Engineer: The target is the Flavobacteriia UPF0102 protein F8C82_14500: MKNTKQNIGSEGENLAATHLKSLGYEIIGRNLRIKNDELDILAKDGEMLVFVEVKTRVSDTYGVPEDFVNYQKEQHMIRFAENYIFENDWRGESRFDIVAVHYQGRNTVLRHIVDAFYPSA

The starting nanobody is: QVQLQESGGGLVQPGGSLRLSCAASGSISGNLAMGWYRQAPGKQREQVATIAQDGSADYADSVKGRFTISRDNAKNTVYLQMNSLKPEDTAVYYCNAMGLESILWGVWSWGQGTQVTVSS

Predicted structure:
Amino acid sequence: MKNTKQNIGSEGENLAATHLKSLGYEIIGRNLRIKNDELDILAKDGEMLVFVEVKTRVSDTYGVPEDFVNYQKEQHMIRFAENYIFENDWRGESRFDIVAVHYQGRNTVLRHIVDAFYPSA
Amino acid sequence: QVQLQESGGGLVQPGGSLRLSCAASGSISGNLAMGWYRQAPGKQREQVATIAQDGSADYADSVKGRFTISRDNAKNTVYLQMNSLKPEDTAVYYCNAMGLESILWGVWSWGQGTQVTVSS
């Protein structure tokens, strides 16, 4: 990964990264860039390469977390993954996850959506 | 539901030290990740350090070598030893903890914060 610009992670991304580590994931990188595509967190779950996007909502809004679980395919993540896999000659399995983070008063609700979408053929 | 109480903040001279404590209580189940965040006036709250149940720790670059996070699992308490304090460390320090409801659903609880002021 040569063109990655390390950013100071947002609070939501830090909470998500800590969540993933607590489940035993290895964090490979954060705030990665390849060309014009970005990825919030790149991790491994055992032998599985996991491309993670973090979605955050801040407020007392009554919106339910299920808005975070019906995600459309995200082209920038797919392009990032294709380039990353090619550049690193990754031969194993991979998947796309979403971590939804919702701030509610003095609690922050986190929902990890495994296999949130698949790239189209 | 995890409840958190911070203590140990105060006023200190540059180069000084402080030790923060945060005790977790309430409904504690499974592994509990704990950490310290801080918020200086006019800035976003930022991660300082986190510690897993097994004692493995991560630190923000700005505090590496000066701050040490540790935990006492018997007391469900996390500590932050802050050495070589600088004016830039002035902030409200918040403890947080995550109790998992499931592998896919969790709640991060936050303390009310404790003020640390570093000034000459």

How does it sit?

Analyst: With each chain numbered sequentially, the binder's CDR3 runs along a target strand, pairing backbones with Thr108, Leu110 and His112. The binder's framework Tyr37, Arg45 and Gln47 meet a target helix at Glu11 and Asn14. All structures here are computed, and binding changes reflect a model's assessment of each interface, not measurements.

Engineer: The first round combines L100M, I103Y and G106L. Binder Leu100 grazes target His19 and Leu23, Ile103 rests on Leu23, and Gly106 pairs with Leu110's backbone. What happens to complex formation?

Analyst: It is predicted to be strongly disfavoured, with no reliable pose. Added bulk may crowd the site, but no single mutation can be blamed.

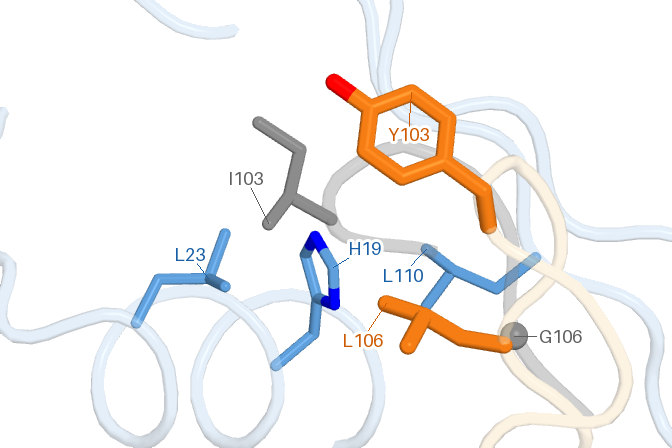
G106L and I103Y overlaid on the baseline pose, with old side chains gray, new ones orange and target His19, Leu23 and Leu110 blue. Here and below, any dashes link polar atoms that lie close in one sampled model; a bond that most other predictions lack is treated as absent in the text.

Engineer: Binder Trp108 covers target Leu15, Thr18 and Leu110 and pairs with Thr108's backbone. With W108T, does binding go down?

Analyst: Yes, predicted binding drops sharply, and the placement becomes uncertain. A small, polar threonine probably covers this largely hydrophobic patch poorly.

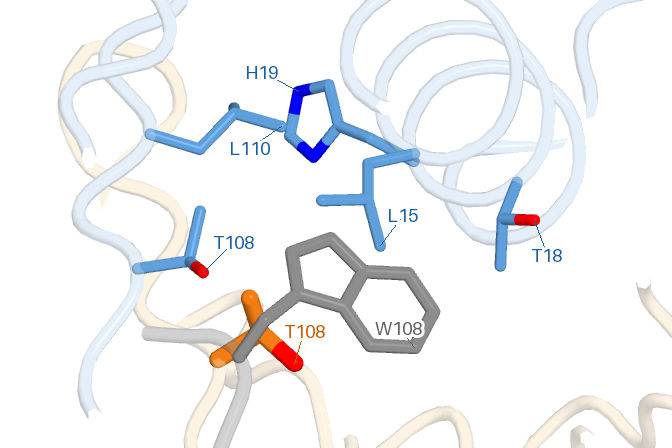
W108T beside target Leu15, Thr18 and Leu110.

Engineer: Binder Met98 touches target His19, Trp105 lies on Val109 and Arg111, and Val107 meets Asn107. How does M98Y, W105E and V107S compare with the baseline?

Analyst: Its predicted affinity falls far short. Without a dependable pose, the contacts cannot explain why.

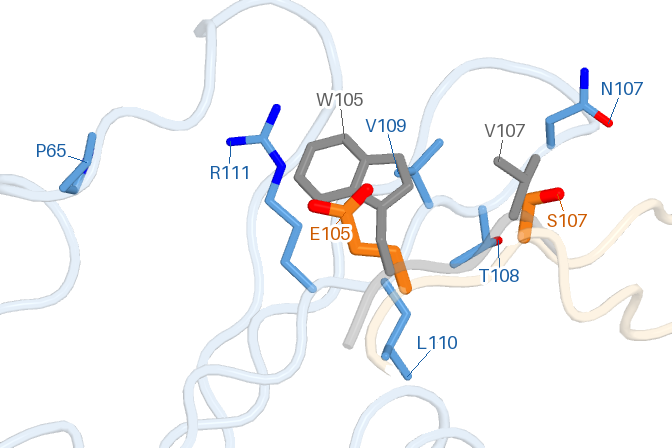
W105E and V107S beside target Asn107, Val109 and Arg111.

Engineer: Next come L32K, I103P and L104A. Binder Leu32 has no steady contact, Ile103 touches target Leu23, and Leu104 lies against His112, pairing with its backbone. Is complex formation affected?

Analyst: It is predicted to be favoured, making this the baseline. Lys32 reaches target Ser22, Pro103's backbone hydrogen-bonds to His19, and Ala104 keeps the pairing, though Met98 loosens from His19. Proline may stiffen the loop usefully, but the three share the credit.

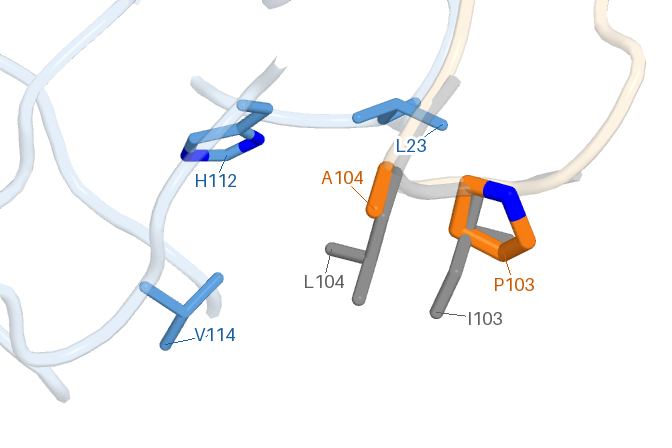
L104A and I103P beside target Leu23, His112 and Val114.

Engineer: Binder Lys32 now touches target Ser22, Leu100 skims the helix, and Gly106 pairs with Leu110. Do K32R, L100F and G106E lower binding?

Analyst: Yes, it drops in the model. Arg32 keeps Ser22 and Glu106 adds a hydrogen bond to target His19, but Phe100 makes no steady contact and binder Ser109 loses target Asn107. The new bond apparently cannot compensate.

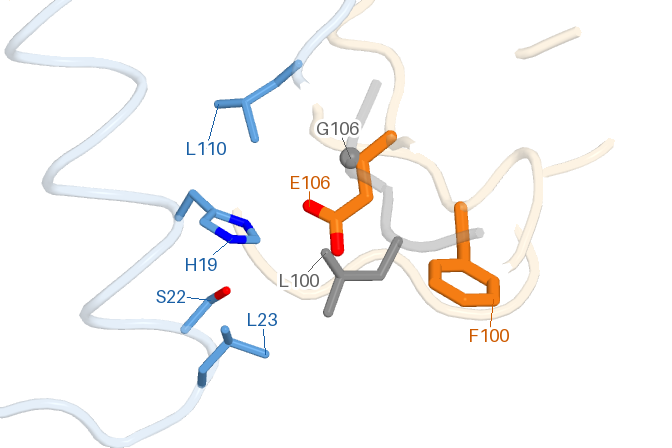
G106E and L100F beside target His19, Ser22, Leu23 and Leu110.

Engineer: Binder Val107 rests on target Asn107. How does V107I compare?

Analyst: It closely matches the baseline's predicted affinity and is not kept. Isoleucine makes the same contact, so its extra carbon seems to add little.

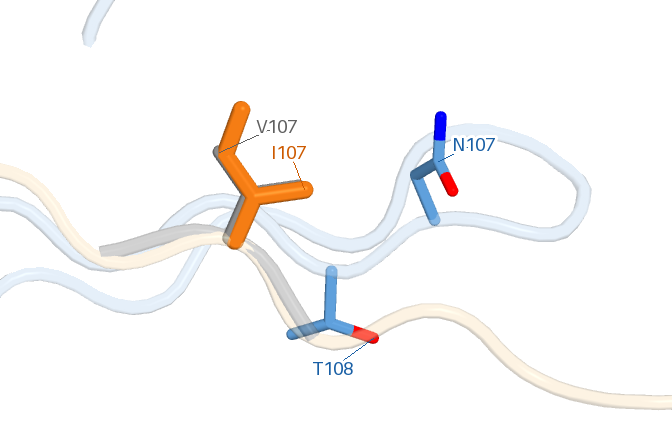
V107I beside target Asn107 and Thr108.

Engineer: Binder Lys32 touches target Ser22, Asp58 forms a salt bridge with Lys21, and Pro103 bonds to His19. What do K32H, D58S and P103A do to complex formation?

Analyst: It is predicted to be disfavoured. His32 loses its contact, Ser58 offers only a hydrogen bond to Lys21, and Ala103 merely brushes the target. Any of these losses could matter.

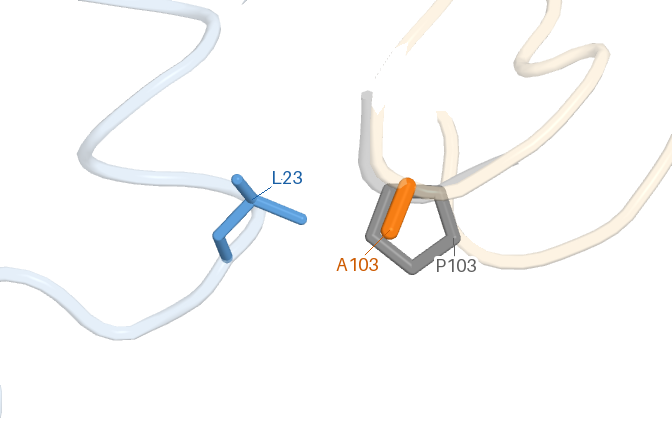
P103A beside target Leu23.

Engineer: With L100F and P103N, replacing the binder's light helix contact and its bond to target His19, does binding go down?

Analyst: Yes, the prediction is weaker. Phe100 has no steady partner, Asn103 loses the bond, and binder Trp108 packs less extensively. Giving up proline's rigidity may contribute.

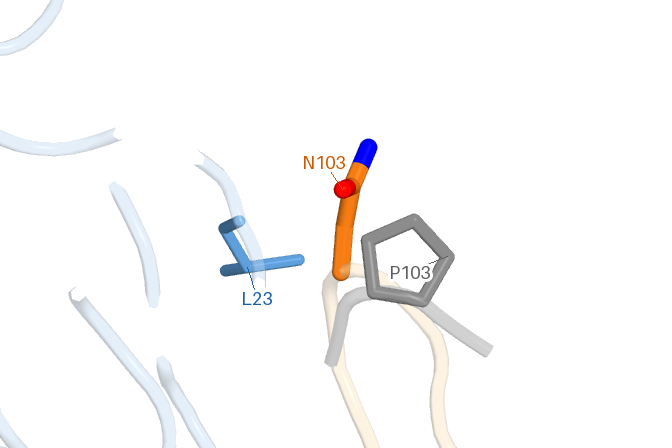
P103N beside target Leu23.

Engineer: Binder Thr50 grazes target Thr18, Leu100 skims the helix, and Ala104 pairs with His112. How does T50S, L100I and A104V compare?

Analyst: It falls short in predicted affinity. Val104 adds packing on His112, but Ile100 loses touch, and binder Ser109 and Trp110 lose hydrogen bonds to the target. The strand pairing may be strained.

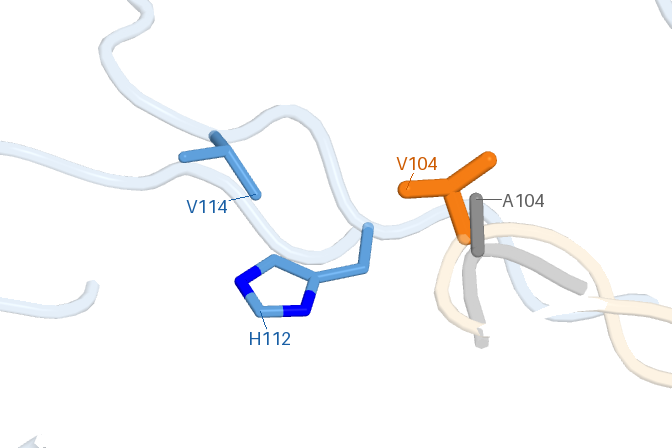
A104V beside target His112 and Val114.

Engineer: T50H and D58E change the binder residues grazing target Thr18 and bridging to Lys21. How does the complex fare?

Analyst: Its formation is predicted to be disfavoured. Both contacts persist, while binder Tyr37 slips off target Leu15. The contacts offer no clear explanation.

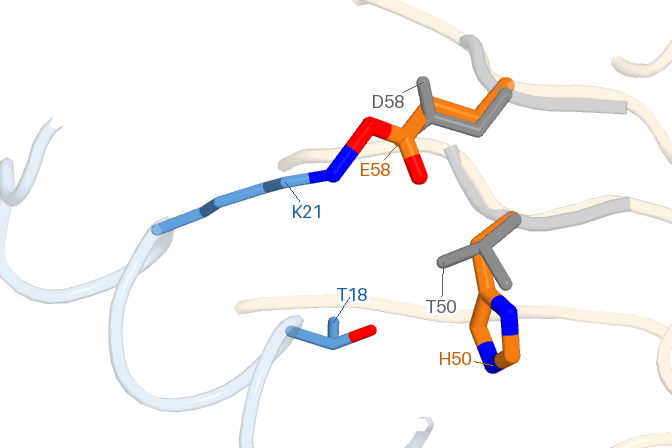
D58E and T50H beside target Thr18 and Lys21.

Engineer: Binder Trp108 currently touches target Leu15, Thr18, Thr108 and Leu110. Does W108F reduce binding?

Analyst: No, predicted binding goes up, and this becomes the baseline. Phe108 keeps Leu15, Thr18 and the backbone pairing. Despite touching less, the smaller hydrophobic ring may fit more comfortably between helix and strand.

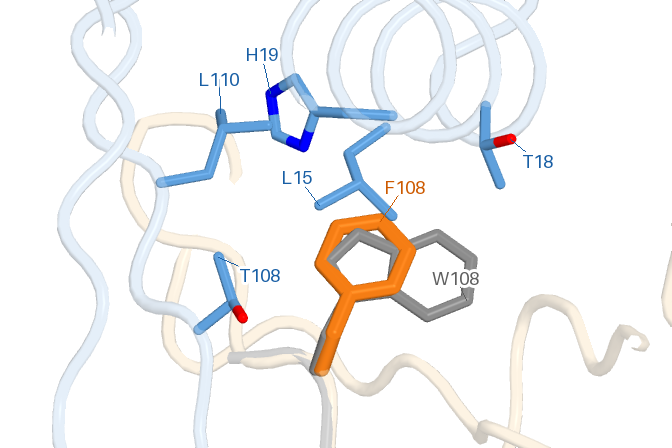
W108F beside target Leu15, Thr18 and Leu110.

Engineer: Binder Leu100 skims the helix, and Phe108 covers target Leu15 and Thr18. How does L100S with F108N compare?

Analyst: It is predicted to fall short. Ser100 hydrogen-bonds to target Ser22, but Asn108 loses Thr18, and binder Pro103 loses its bond to His19. Polarity at 108 again looks unsuitable, though it is not isolated here.

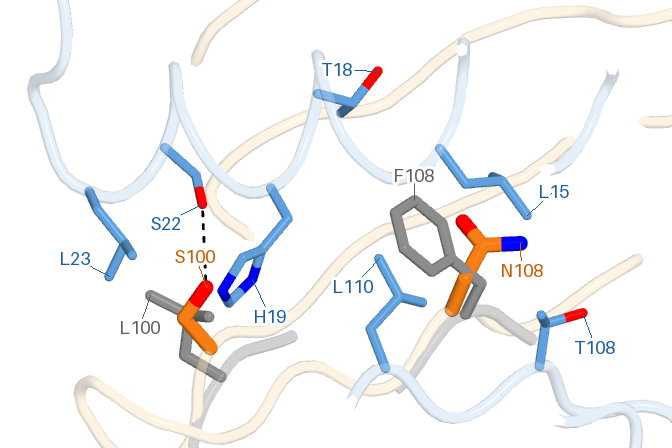
F108N and L100S beside target Leu15, Thr18 and Ser22.

Engineer: Binder Gly106 pairs with target Leu110, Phe108 covers Leu15 and Thr18, and Ser109 bonds to Asn107. What about complex formation with G106Y, F108V and S109D?

Analyst: It is predicted to be disfavoured. Tyr106 packs against target His19 and Leu110, but Val108 leaves Thr18, Asp109 loses its contact, and the pose shifts. Tyrosine's bulk may push the loop aside.

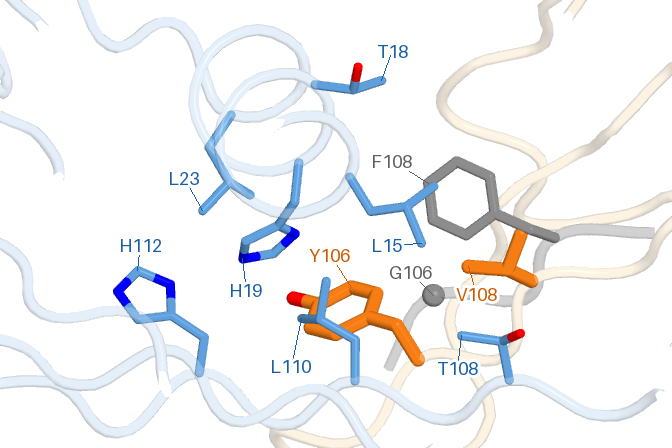
F108V and G106Y beside target Leu15, His19 and Leu110.

Engineer: From those same binder residues and contacts, do G106A, F108Y and S109I lower binding?

Analyst: No, predicted binding holds steady, and the baseline stays. Ala106 keeps the pairing, while Tyr108 keeps the packing and hydrogen-bonds to target Leu15's backbone. Ile109 loses the Asn107 bond, which therefore seems dispensable here.

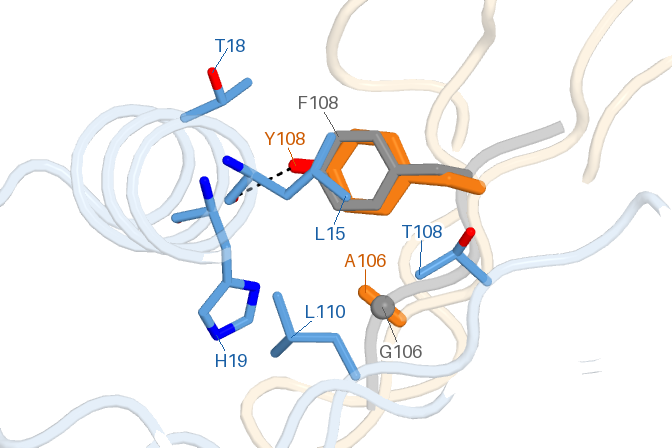
F108Y and G106A beside target Leu15, Thr18 and Leu110.

Engineer: How does G106A with F108V compare, again changing the binder residues at target Leu110, Leu15 and Thr18?

Analyst: It closely matches the baseline in the model, without replacing it. Val108 touches target Leu15 and Thr108, and binder Met98 gains Leu15, perhaps compensating for the missing ring. Valine's tolerance suggests that G106Y or S109D drove the earlier loss.

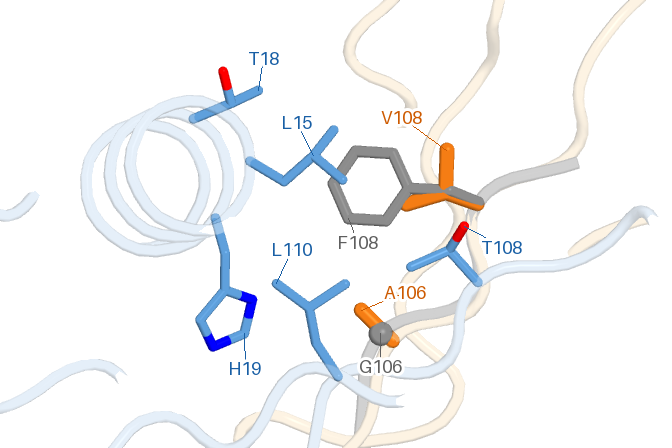
F108V and G106A beside target Leu15, Thr108 and Leu110.

Engineer: D58G, G106S and F108S alter the binder's bridge to target Lys21, its pairing residue at Leu110 and its ring on Leu15. What is the effect on complex formation?

Analyst: It is predicted to be strongly disfavoured, with no trustworthy pose. Removing a charge pair and hydrophobic cover together is a plausible cause.

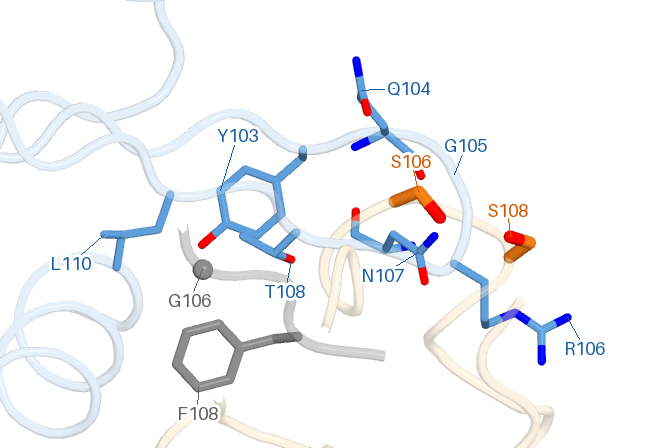
F108S and G106S overlaid on the baseline pose, near target Asn107, Thr108 and Leu110.

Engineer: Binder Ala33 grazes target Thr18, Ala104 pairs with His112, and Ser109 bonds to Asn107. With A33L, A104Y and S109T, does binding go down?

Analyst: Yes, steeply in the prediction. Leu33 packs on Thr18 and Tyr104 reaches target Val114, but Thr109 loses its bond, and binder Tyr37, Gln47 and Pro103 lose helix contacts. The larger side chains may lever the binder away.

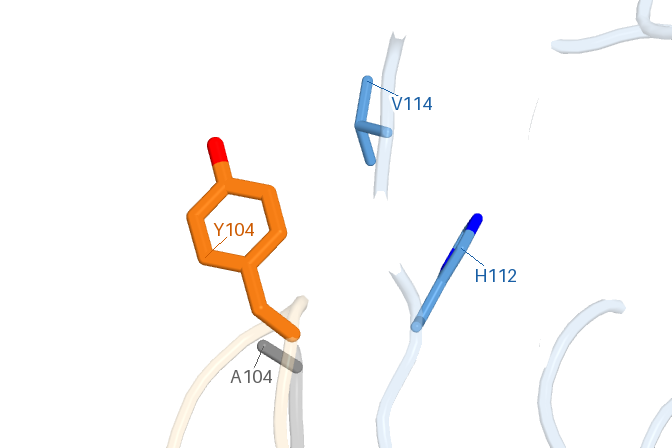
A104Y beside target His112 and Val114.

Engineer: Binder Met98 brushes target Thr18, His19 and Ser22, while Trp105 lies on Val109 and Arg111. How does M98L with W105E compare?

Analyst: It is predicted to outperform the baseline, and replaces it. Leu98 packs on Thr18, Glu105 keeps Val109, and binder Phe108 gains target Leu110. Tighter hydrophobic packing may help, and no salt bridge to Arg111 appears. Neither mutation is isolated, but W105E evidently need not be harmful, despite its earlier combination.

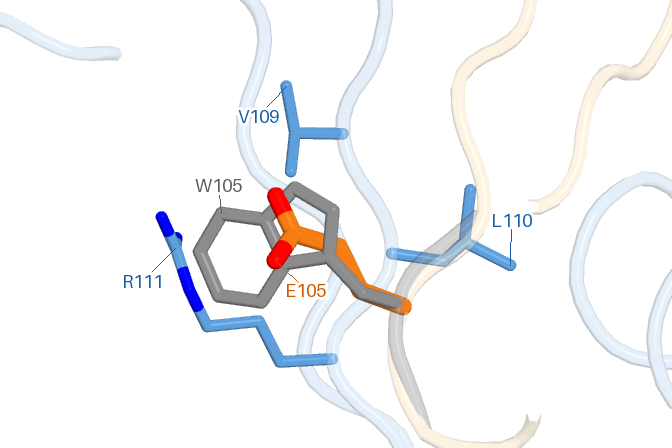
W105E beside target Val109, Leu110 and Arg111.

Engineer: Which design is best overall?

Analyst: That one, carrying L32K, M98L, I103P, L104A, W105E and W108F, with a confidently modelled interface and far better predicted binding than the start: QVQLQESGGGLVQPGGSLRLSCAASGSISGNKAMGWYRQAPGKQREQVATIAQDGSADYADSVKGRFTISRDNAKNTVYLQMNSLKPEDTAVYYCNALGLESPAEGVFSWGQGTQVTVSS

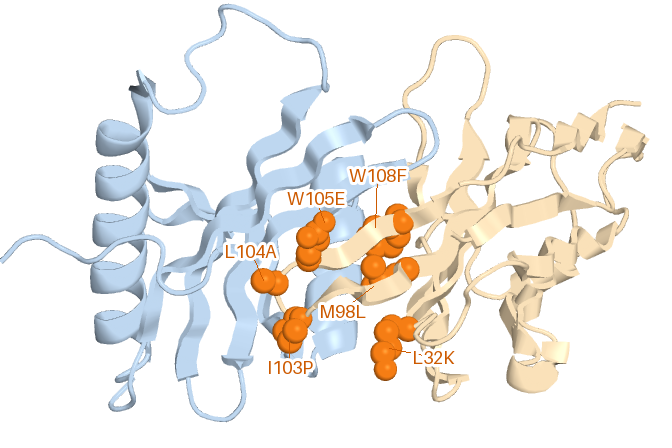
The final complex, target pale blue and binder pale orange, with changed side chains as orange spheres.

Engineer: What does this target want from a binder?

Analyst: The predictions favour backbone pairing from binder positions 104, 106, 108 and 110 to target His112, Leu110, Thr108 and Arg106. Binder 108 needs a hydrophobic side chain over target Leu15: phenylalanine does best, with tyrosine or valine tolerated in combinations. Small residues suit binder 104 and 106, and the best design pairs these with Lys32, Leu98, Pro103 and Glu105. It retains binder Tyr37 and Trp110 against the helix, and salt bridges from Arg45 and Asp58 to target Glu11 and Lys21.

Above all, the predictions argue against small polar residues at binder 108. Bulk at 104 or 106 and replacing Asp58, Leu100 or Pro103 also look risky, though that evidence comes only from combined mutations.